Target, a carrier domain from unclassified *Azospirillum*: MAVIRQVEAAIRTALFDPDILVDEQTTAADVDGWDSLSHVRIILEIEKRLGISIDGSEASYVKTVGELVDLIGRILSRSGKVIQR
Starting binder, a 92-residue minibinder: SNDEKDRLKKIFKFLKSMFVPEENMEVLKKSGDPELKKIADELEEIKKIDPDKISKEELEKNIEKLNKIEKKLMKNEEAKESLSFLKIFFKR

Modelled complex:
Amino acid sequence: MAVIRQVEAAIRTALFDPDILVDEQTTAADVDGWDSLSHVRIILEIEKRLGISIDGSEASYVKTVGELVDLIGRILSRSGKVIQR
Amino acid sequence: SNDEKDRLKKIFKFLKSMFVPEENMEVLKKSGDPELKKIADELEEIKKIDPDKISKEELEKNIEKLNKIEKKLMKNEEAKESLSFLKIFFKR
């Protein structure tokens, strides 16, 4: 499963727009309707889809979808190590 | 049941956590701009709200209030320069 595709799906769900396309360089400013409220909705949707917890302070520092994907990857890596025990 | 209310609680908690960190509150309180001082007062009241003790309708109202506050902050040049959490939403 590709994390960026999961992020794209979460954005589409949170913004009610199935046609949104993102790449690693996409910023919130590039996407109509991405504001603080929808940012929170996107993060919560990602948490639901991937079964992870994303700290609001960590999410506030990401500027691109690529950075968000990297943050999610680090969280998944930590969770995978714990689960494998 | 309360699944929608639980979702609204999560939204409110997360959204509030973007606005009310002390560094943001201090920027607003120390401003000479009356609009930003008024917003600081509004956020102090929202900060006190326990989402577990209010209704679904009150949660919705306060989420909308935070959304409206953000729109005011995005139109205020001092806020845009001083509140780092807003920078991710700037066009350009």
């Amino acid at each position: 499963m590709a994390v960026i595709r999961q992020v794209e799906a979460a954005i589409r769900t949170a913004l009610f727009d199935p046609d949104i396309l993102v790449d690693e360089q996409t910023t919130a400013a590039d996407v109509d309707g991405w504001d603080s409220l929808s940012h929170v909705r996107i993060i919560l949707e990602i948490e639901k889809r991937l079964g992870i917890s994303i700290d609001g302070s960590e999410a506030s520092y990401v500027k691109t979808v690529g950075e968000l994907v990297d943050l999610i990857g680090r969280i998944l890596s930590r969770s995978g190590k714990v689960i494998q025990r | 049941s309360n699944d929608e209310k639980d979702r609204l609680k999560k939204i409110f908690k997360f959204l509030k956590s973007m606005f009310v960190p002390e560094e943001n509150m201090e920027v607003l309180k120390k401003s000479g701009d009356p609009e930003l001082k008024k917003i600081a007062d509004e956020l102090e009241e929202i900060k006190k709200i326990d989402p577990d003790k209010i209704s679904k309708e009150e949660l919705e109202k306060n989420i909308e209030k935070l959304n409206k506050i953000e729109k005011k902050l995005m139109k205020n040049e001092e806020a845009k320069e001083s509140l780092s959490f807003l920078k991710i939403f700037f066009k350009r």

The poses and the binding outcomes below all came from a structure prediction model; nothing here was measured in an assay. Carrier domains typically hold their cargo on a flexible cofactor arm attached to a conserved serine.

The target site was a shallow, mostly nonpolar surface. L37, V40, I43 and L44 lined one side, A28, A29, A59 and Y61 the other, with S36 and the acidic D35 between them. In the starting pose, the binder's helix 1 supplied F14, L15 and M18, and helix 6 supplied I88 and F89. E70, on helix 4, sat over D35 and S36. Each mutant below was built on the running best at that point.

## Mutant 1: E70L

When you put E70L into the binder, predicted affinity for the target falls, and by a large margin. The starting design stayed the running best. The binder's E70 had hydrogen-bonded to S36 through its side chain, reaching both the serine's side chain and its backbone, although its negative charge lay near the target's D35. With L70 the model no longer settled on a reliable pose, so there were no new contacts to read. A likely reason is that leucine cannot hydrogen-bond to S36 through its side chain.

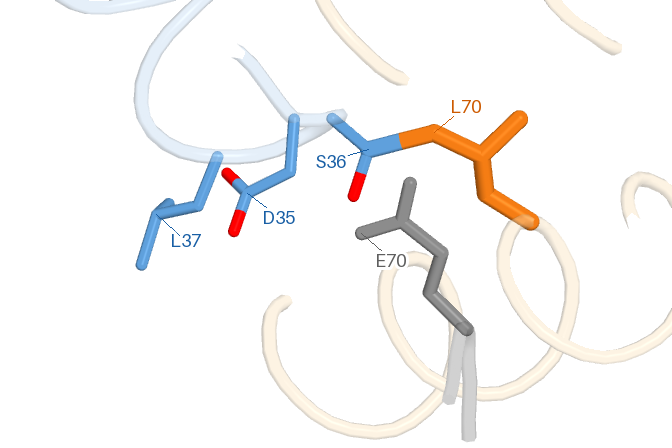
Close-up of E70L, with the old side chain in gray, the new one in orange and the target's D35, S36 and L37 in blue. The close-ups each come from a single predicted structure, whose polar contacts are dashed; the description keeps to bonds found in a majority of the models.

## Mutant 2: I11L

I11L appears to impair binding to the target, according to the prediction, so the running best was unchanged. The binder's I11, on helix 1, had only light contact with the target's L37, V40 and L44. L11 settled more firmly against V40, and M18 picked up a contact with S60. Both residues are nonpolar and similar in size, and the added contacts don't explain the decline.

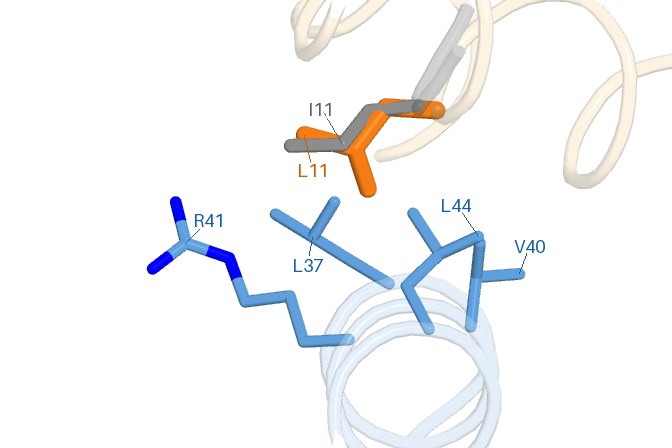
Close-up of I11L, with the target's L37, V40, R41 and L44.

## Mutant 3: K68E

Basically, K68E pushes predicted binding nowhere. The running best was kept. Position 68 is on the binder's helix 4, and neither the lysine nor the glutamate held a lasting contact with the target. Reversing a charge probably mattered little here because the side chain had no steady partner.

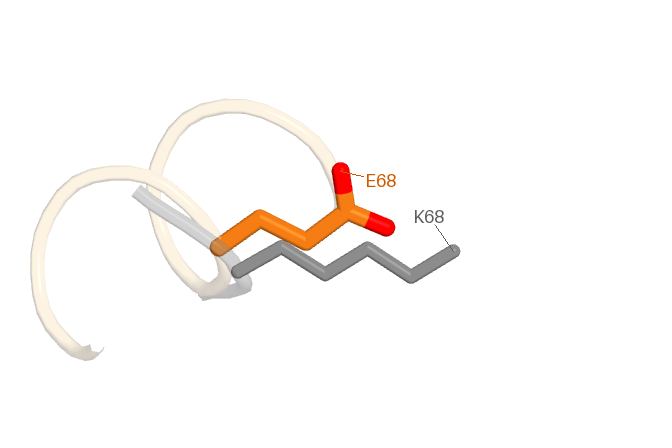
Close-up of K68E, where no target residue is close enough to be drawn.

## Mutant 4: N67G

N67G / the target: no effect, as modelled. The mutation was not carried forward. The binder's N67, also on helix 4, had brushed against the target's D35 and L37, and G67 lost even that. Removing the side chain cost little, presumably because its contact was so slight.

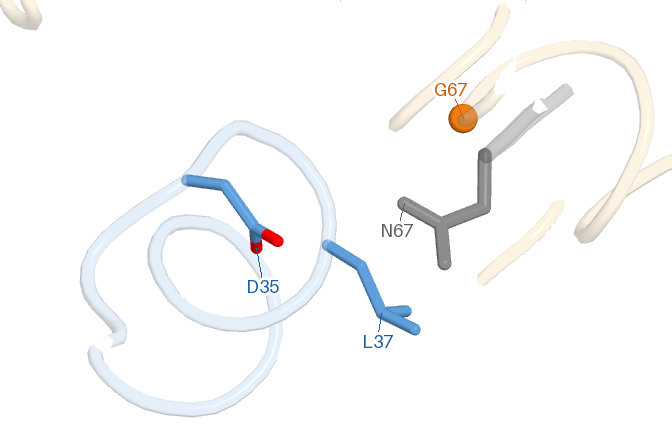
Close-up of N67G, with the target's D35 and L37.

## Mutant 5: E70Q

A change is made to the binder: E70Q. The predicted outcome for binding is a decline, and the running best stood. Glutamine removed the negative charge near the target's D35 and kept a hydrogen bond to S36, but the bond to the S36 backbone was gone. Elsewhere, the binder's M18 lost its packing on S36, while R92 gained a salt bridge with D30 and a hydrogen bond to the backbone of Q25. Relieving the charge clash was evidently not enough by itself; the lost S36 contacts may have outweighed it.

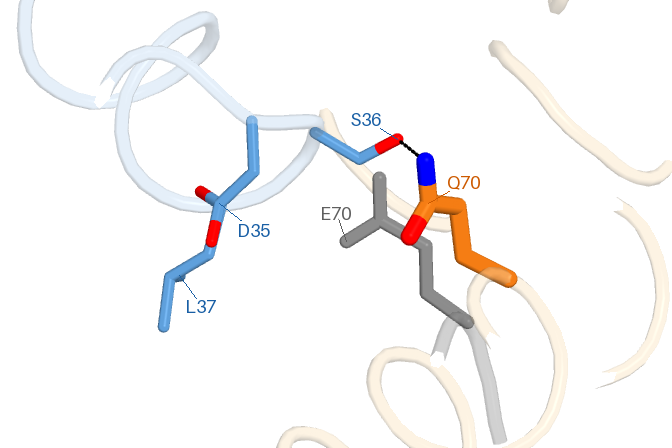
Close-up of E70Q, with the target's D35, S36 and L37.

## Mutant 6: S17V

When you put S17V into the binder, predicted affinity for the target rises. This mutant became the running best. The binder's S17, on helix 1, had no steady contact with the target, whereas V17 packed against S57. Nearby, F19 also came to rest on S36. The probable reason is that valine offers more nonpolar surface than serine at a spot close to the target.

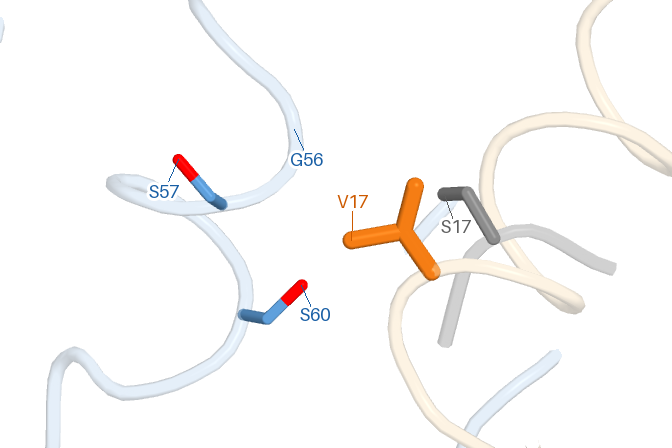
Close-up of S17V, with the target's G56, S57 and S60.

## Mutant 7: I88V

I88V appears to have no effect on binding to the target in the model, so the S17V design remained the running best. The binder's I88, on helix 6, had touched a broad patch lightly: A28, A29, H39, S60, Y61, V62 and K63. The smaller V88 kept faint contact with only A28, S60 and V62, and K91 lost its packing on A29. Those contacts were weak to begin with, which may be why losing some of them cost so little.

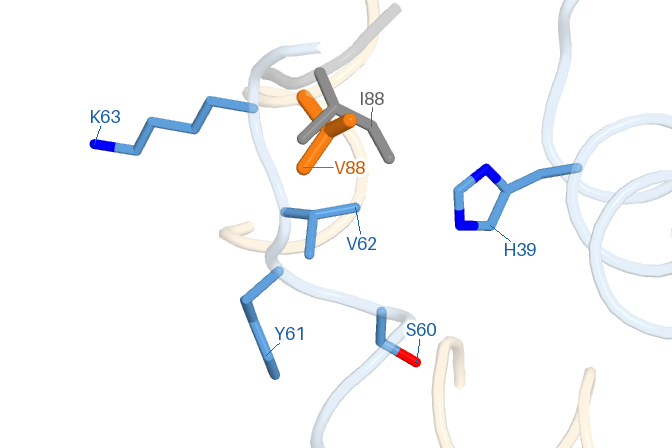
Close-up of I88V, with the target's H39, S60, Y61, V62 and K63.

## Mutant 8: P21V

Basically, P21V pushes predicted binding downward, and steeply. The running best did not change. P21 sits in the loop after the binder's helix 1 and had no steady contact with the target, yet the valine mutant gave no trustworthy pose. The contacts cannot account for this. Proline restricts the backbone more than valine does, so the loss may have come from the binder's own fold.

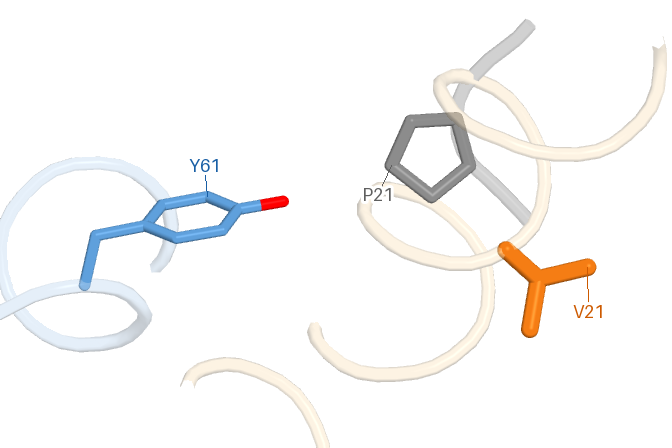
Close-up of P21V, with the variant laid onto the earlier design's pose and the target's Y61 drawn.

## Mutant 9: N67S

N67S / the target: no effect, by prediction. The running best was retained. The binder's N67 had grazed D35 and L37; S67 grazed only L37, and the neighboring I63 lost its packing on that leucine. As with glycine at this position, trimming a lightly used side chain made no real difference.

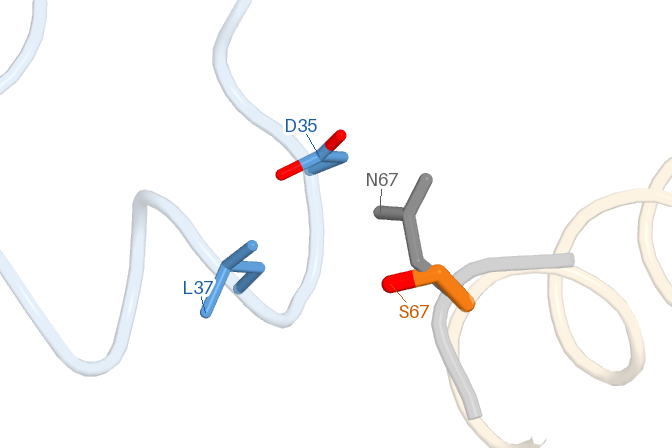
Close-up of N67S, with the target's D35 and L37.

## Mutant 10: L15A

A change is made to the binder: L15A. The predicted outcome for binding is a severe decline, and the mutation was dropped. L15, on helix 1, had packed on the target's S36, L37 and V40. With A15, the model gave no pose worth reading. Alanine is much smaller than leucine and probably left too little nonpolar surface at this spot.

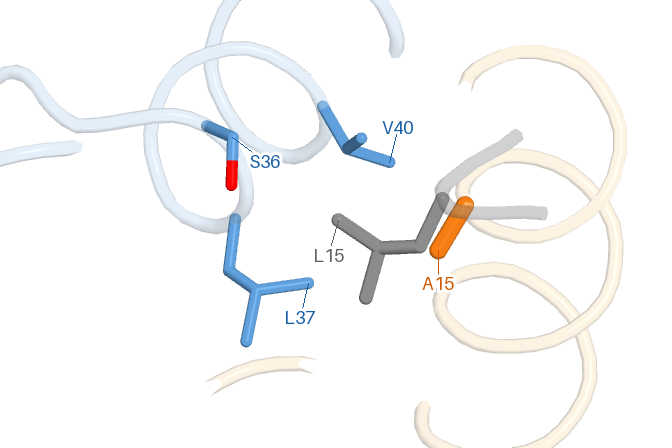
Close-up of L15A, with the target's S36, L37 and V40.

## Mutant 11: I88R

When you put I88R into the binder, predicted affinity for the target holds. The running best stayed in place. R88 packed on the target's Y61, while its neighbors traded roles: F90 moved onto A28, D35 and S36, as F89 gave up D35 and S36. K91 also lost its contact with A29. These gains and losses may have roughly cancelled out.

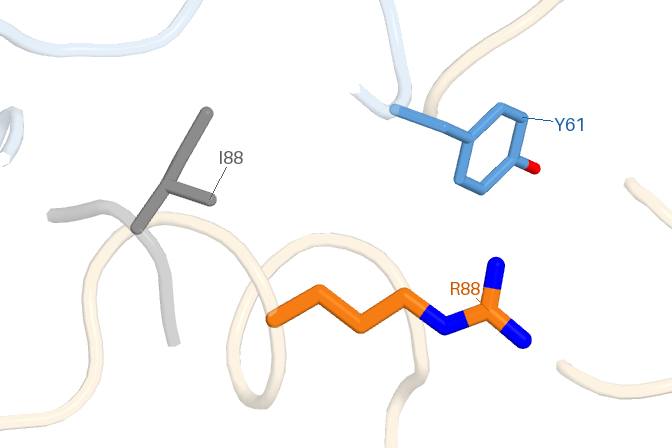
Close-up of I88R, with the old binder laid onto the new pose and the target's Y61 drawn.

## Mutant 12: E70H

E70H appears to improve binding to the target, on the model's reading, and it joined S17V in the running best. The binder's E70 had bonded to S36 but placed its negative charge near the target's D35. H70 kept a hydrogen bond to S36 and packed on both residues. Histidine lacks glutamate's negative charge and adds an aromatic ring, a combination that may suit this acidic, polar spot.

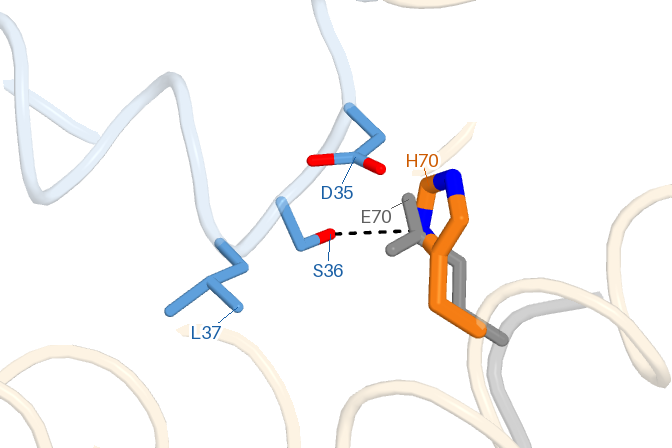
Close-up of E70H, with the target's D35, S36 and L37.

## Mutant 13: F90T

Basically, F90T pushes predicted binding upward, and the mutation was carried forward. F90, near the binder's C-terminus, had barely met the target's A29. At T90 the binder's backbone formed a hydrogen bond to K63, and I88 began to pack on S60. Threonine is smaller and more polar than phenylalanine, which may be an advantage where the large ring was doing little.

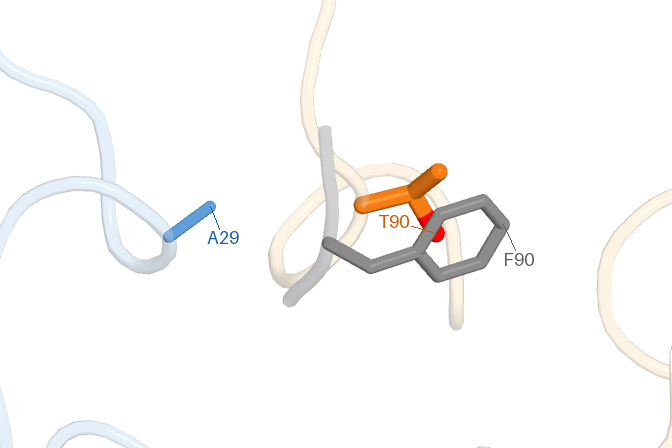
Close-up of F90T, with the target's A29.

## Mutant 14: I88V

I88V / the target: favorable this time, as computed, and the mutant became the running best. The same mutation had been neutral before E70H and F90T were present. I88 now packed on the target's H39, S60 and Y61, whereas V88 packed only on Y61, and the backbone hydrogen bond from T90 to K63 disappeared. The contacts therefore don't explain the gain; the changed background may matter, but no mutant isolated which part of it.

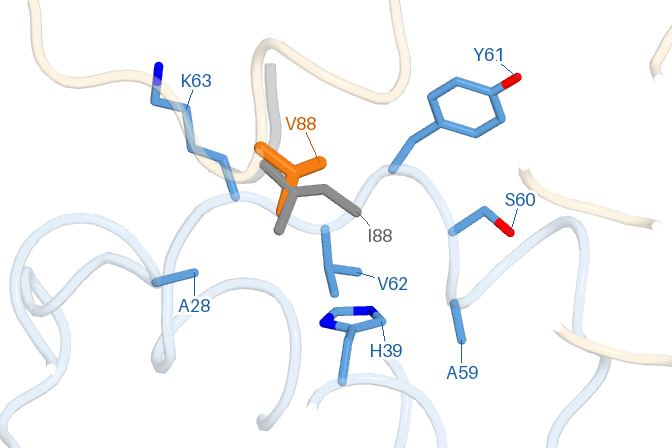
Close-up of I88V, with the target's A28, H39, A59, S60, Y61, V62 and K63.

## Mutant 15: H70M

A change is made to the binder: H70M. The predicted outcome for binding is a decline, so H70 was kept. M70 still packed on the target's S36 but lost the hydrogen bond to it and the contact with D35. Farther away, I63 came off L37 and F89 came off W34. Methionine's nonpolar side chain is probably a poorer match for this polar pair.

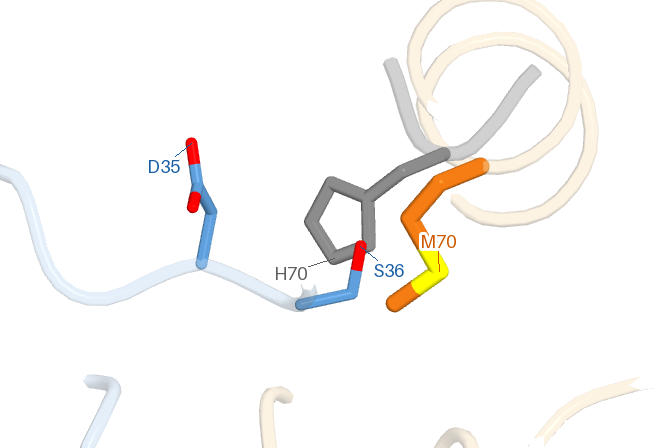
Close-up of H70M, with the target's D35 and S36.

## Mutant 16: F19M

When you put F19M into the binder, predicted affinity for the target falls, and F19 was retained. The phenylalanine, on helix 1, had packed on the target's S36; M19 merely skimmed it. M18 gained S60, but F14 lost A59 and F85 lost Y61. Losing the aromatic ring probably weakened the packing at this end of the helix.

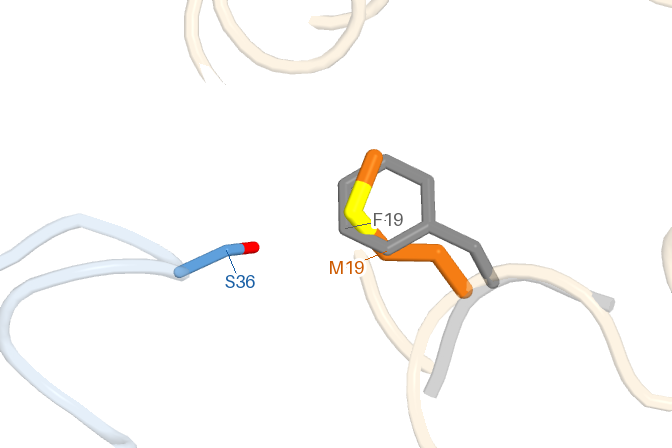
Close-up of F19M, with the target's S36.

## The design that came out ahead

The overall best carried S17V, E70H, F90T and I88V, and was predicted to bind far better than the start: SNDEKDRLKKIFKFLKVMFVPEENMEVLKKSGDPELKKIADELEEIKKIDPDKISKEELEKNIEKLNKIHKKLMKNEEAKESLSFLKVFTKR

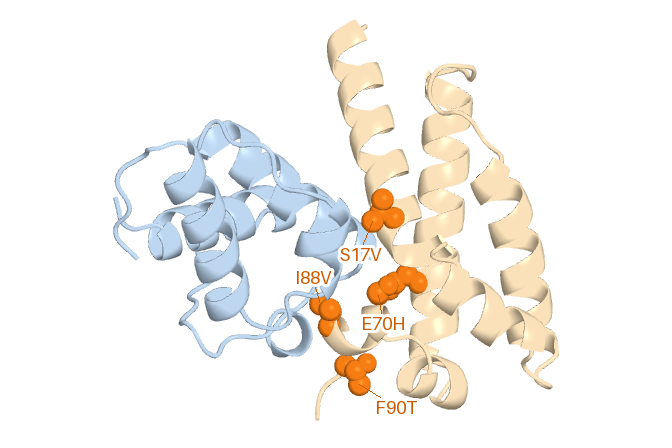
The whole final complex, with the target in pale blue, the binder in pale orange, and the side chains that differ from the start as orange spheres.

## What this target wants from a binder

The predictions favor a nonpolar face on helix 1. F14 covers V40, I43, G56 and A59, and L15 covers S36, L37 and V40; cutting L15 back to alanine was very costly. Valine at 17 suits the G56 and S57 surface better than serine, and phenylalanine at 19 is preferred to methionine beside S36. Isoleucine at 11 is preferred to leucine, though the contacts don't say why.

Opposite D35 and S36, position 70 favors a side chain that can hydrogen-bond to S36 without bringing a negative charge. That alone is not sufficient, since glutamine did worse than glutamate. Histidine did best, while leucine and methionine are best avoided.

On helix 6, F89 spans A28, W34, D35, S36 and H39, though it was never varied. Position 88 tolerates different side chains, and the benefit of valine there depended on the background. Threonine is favored over phenylalanine at 90, but the reason is less certain, because its hydrogen bond to K63 did not persist in the next design. Positions 67 and 68 offer little leverage, at least with the substitutions tried. P21 is best left alone, even though it doesn't touch the target.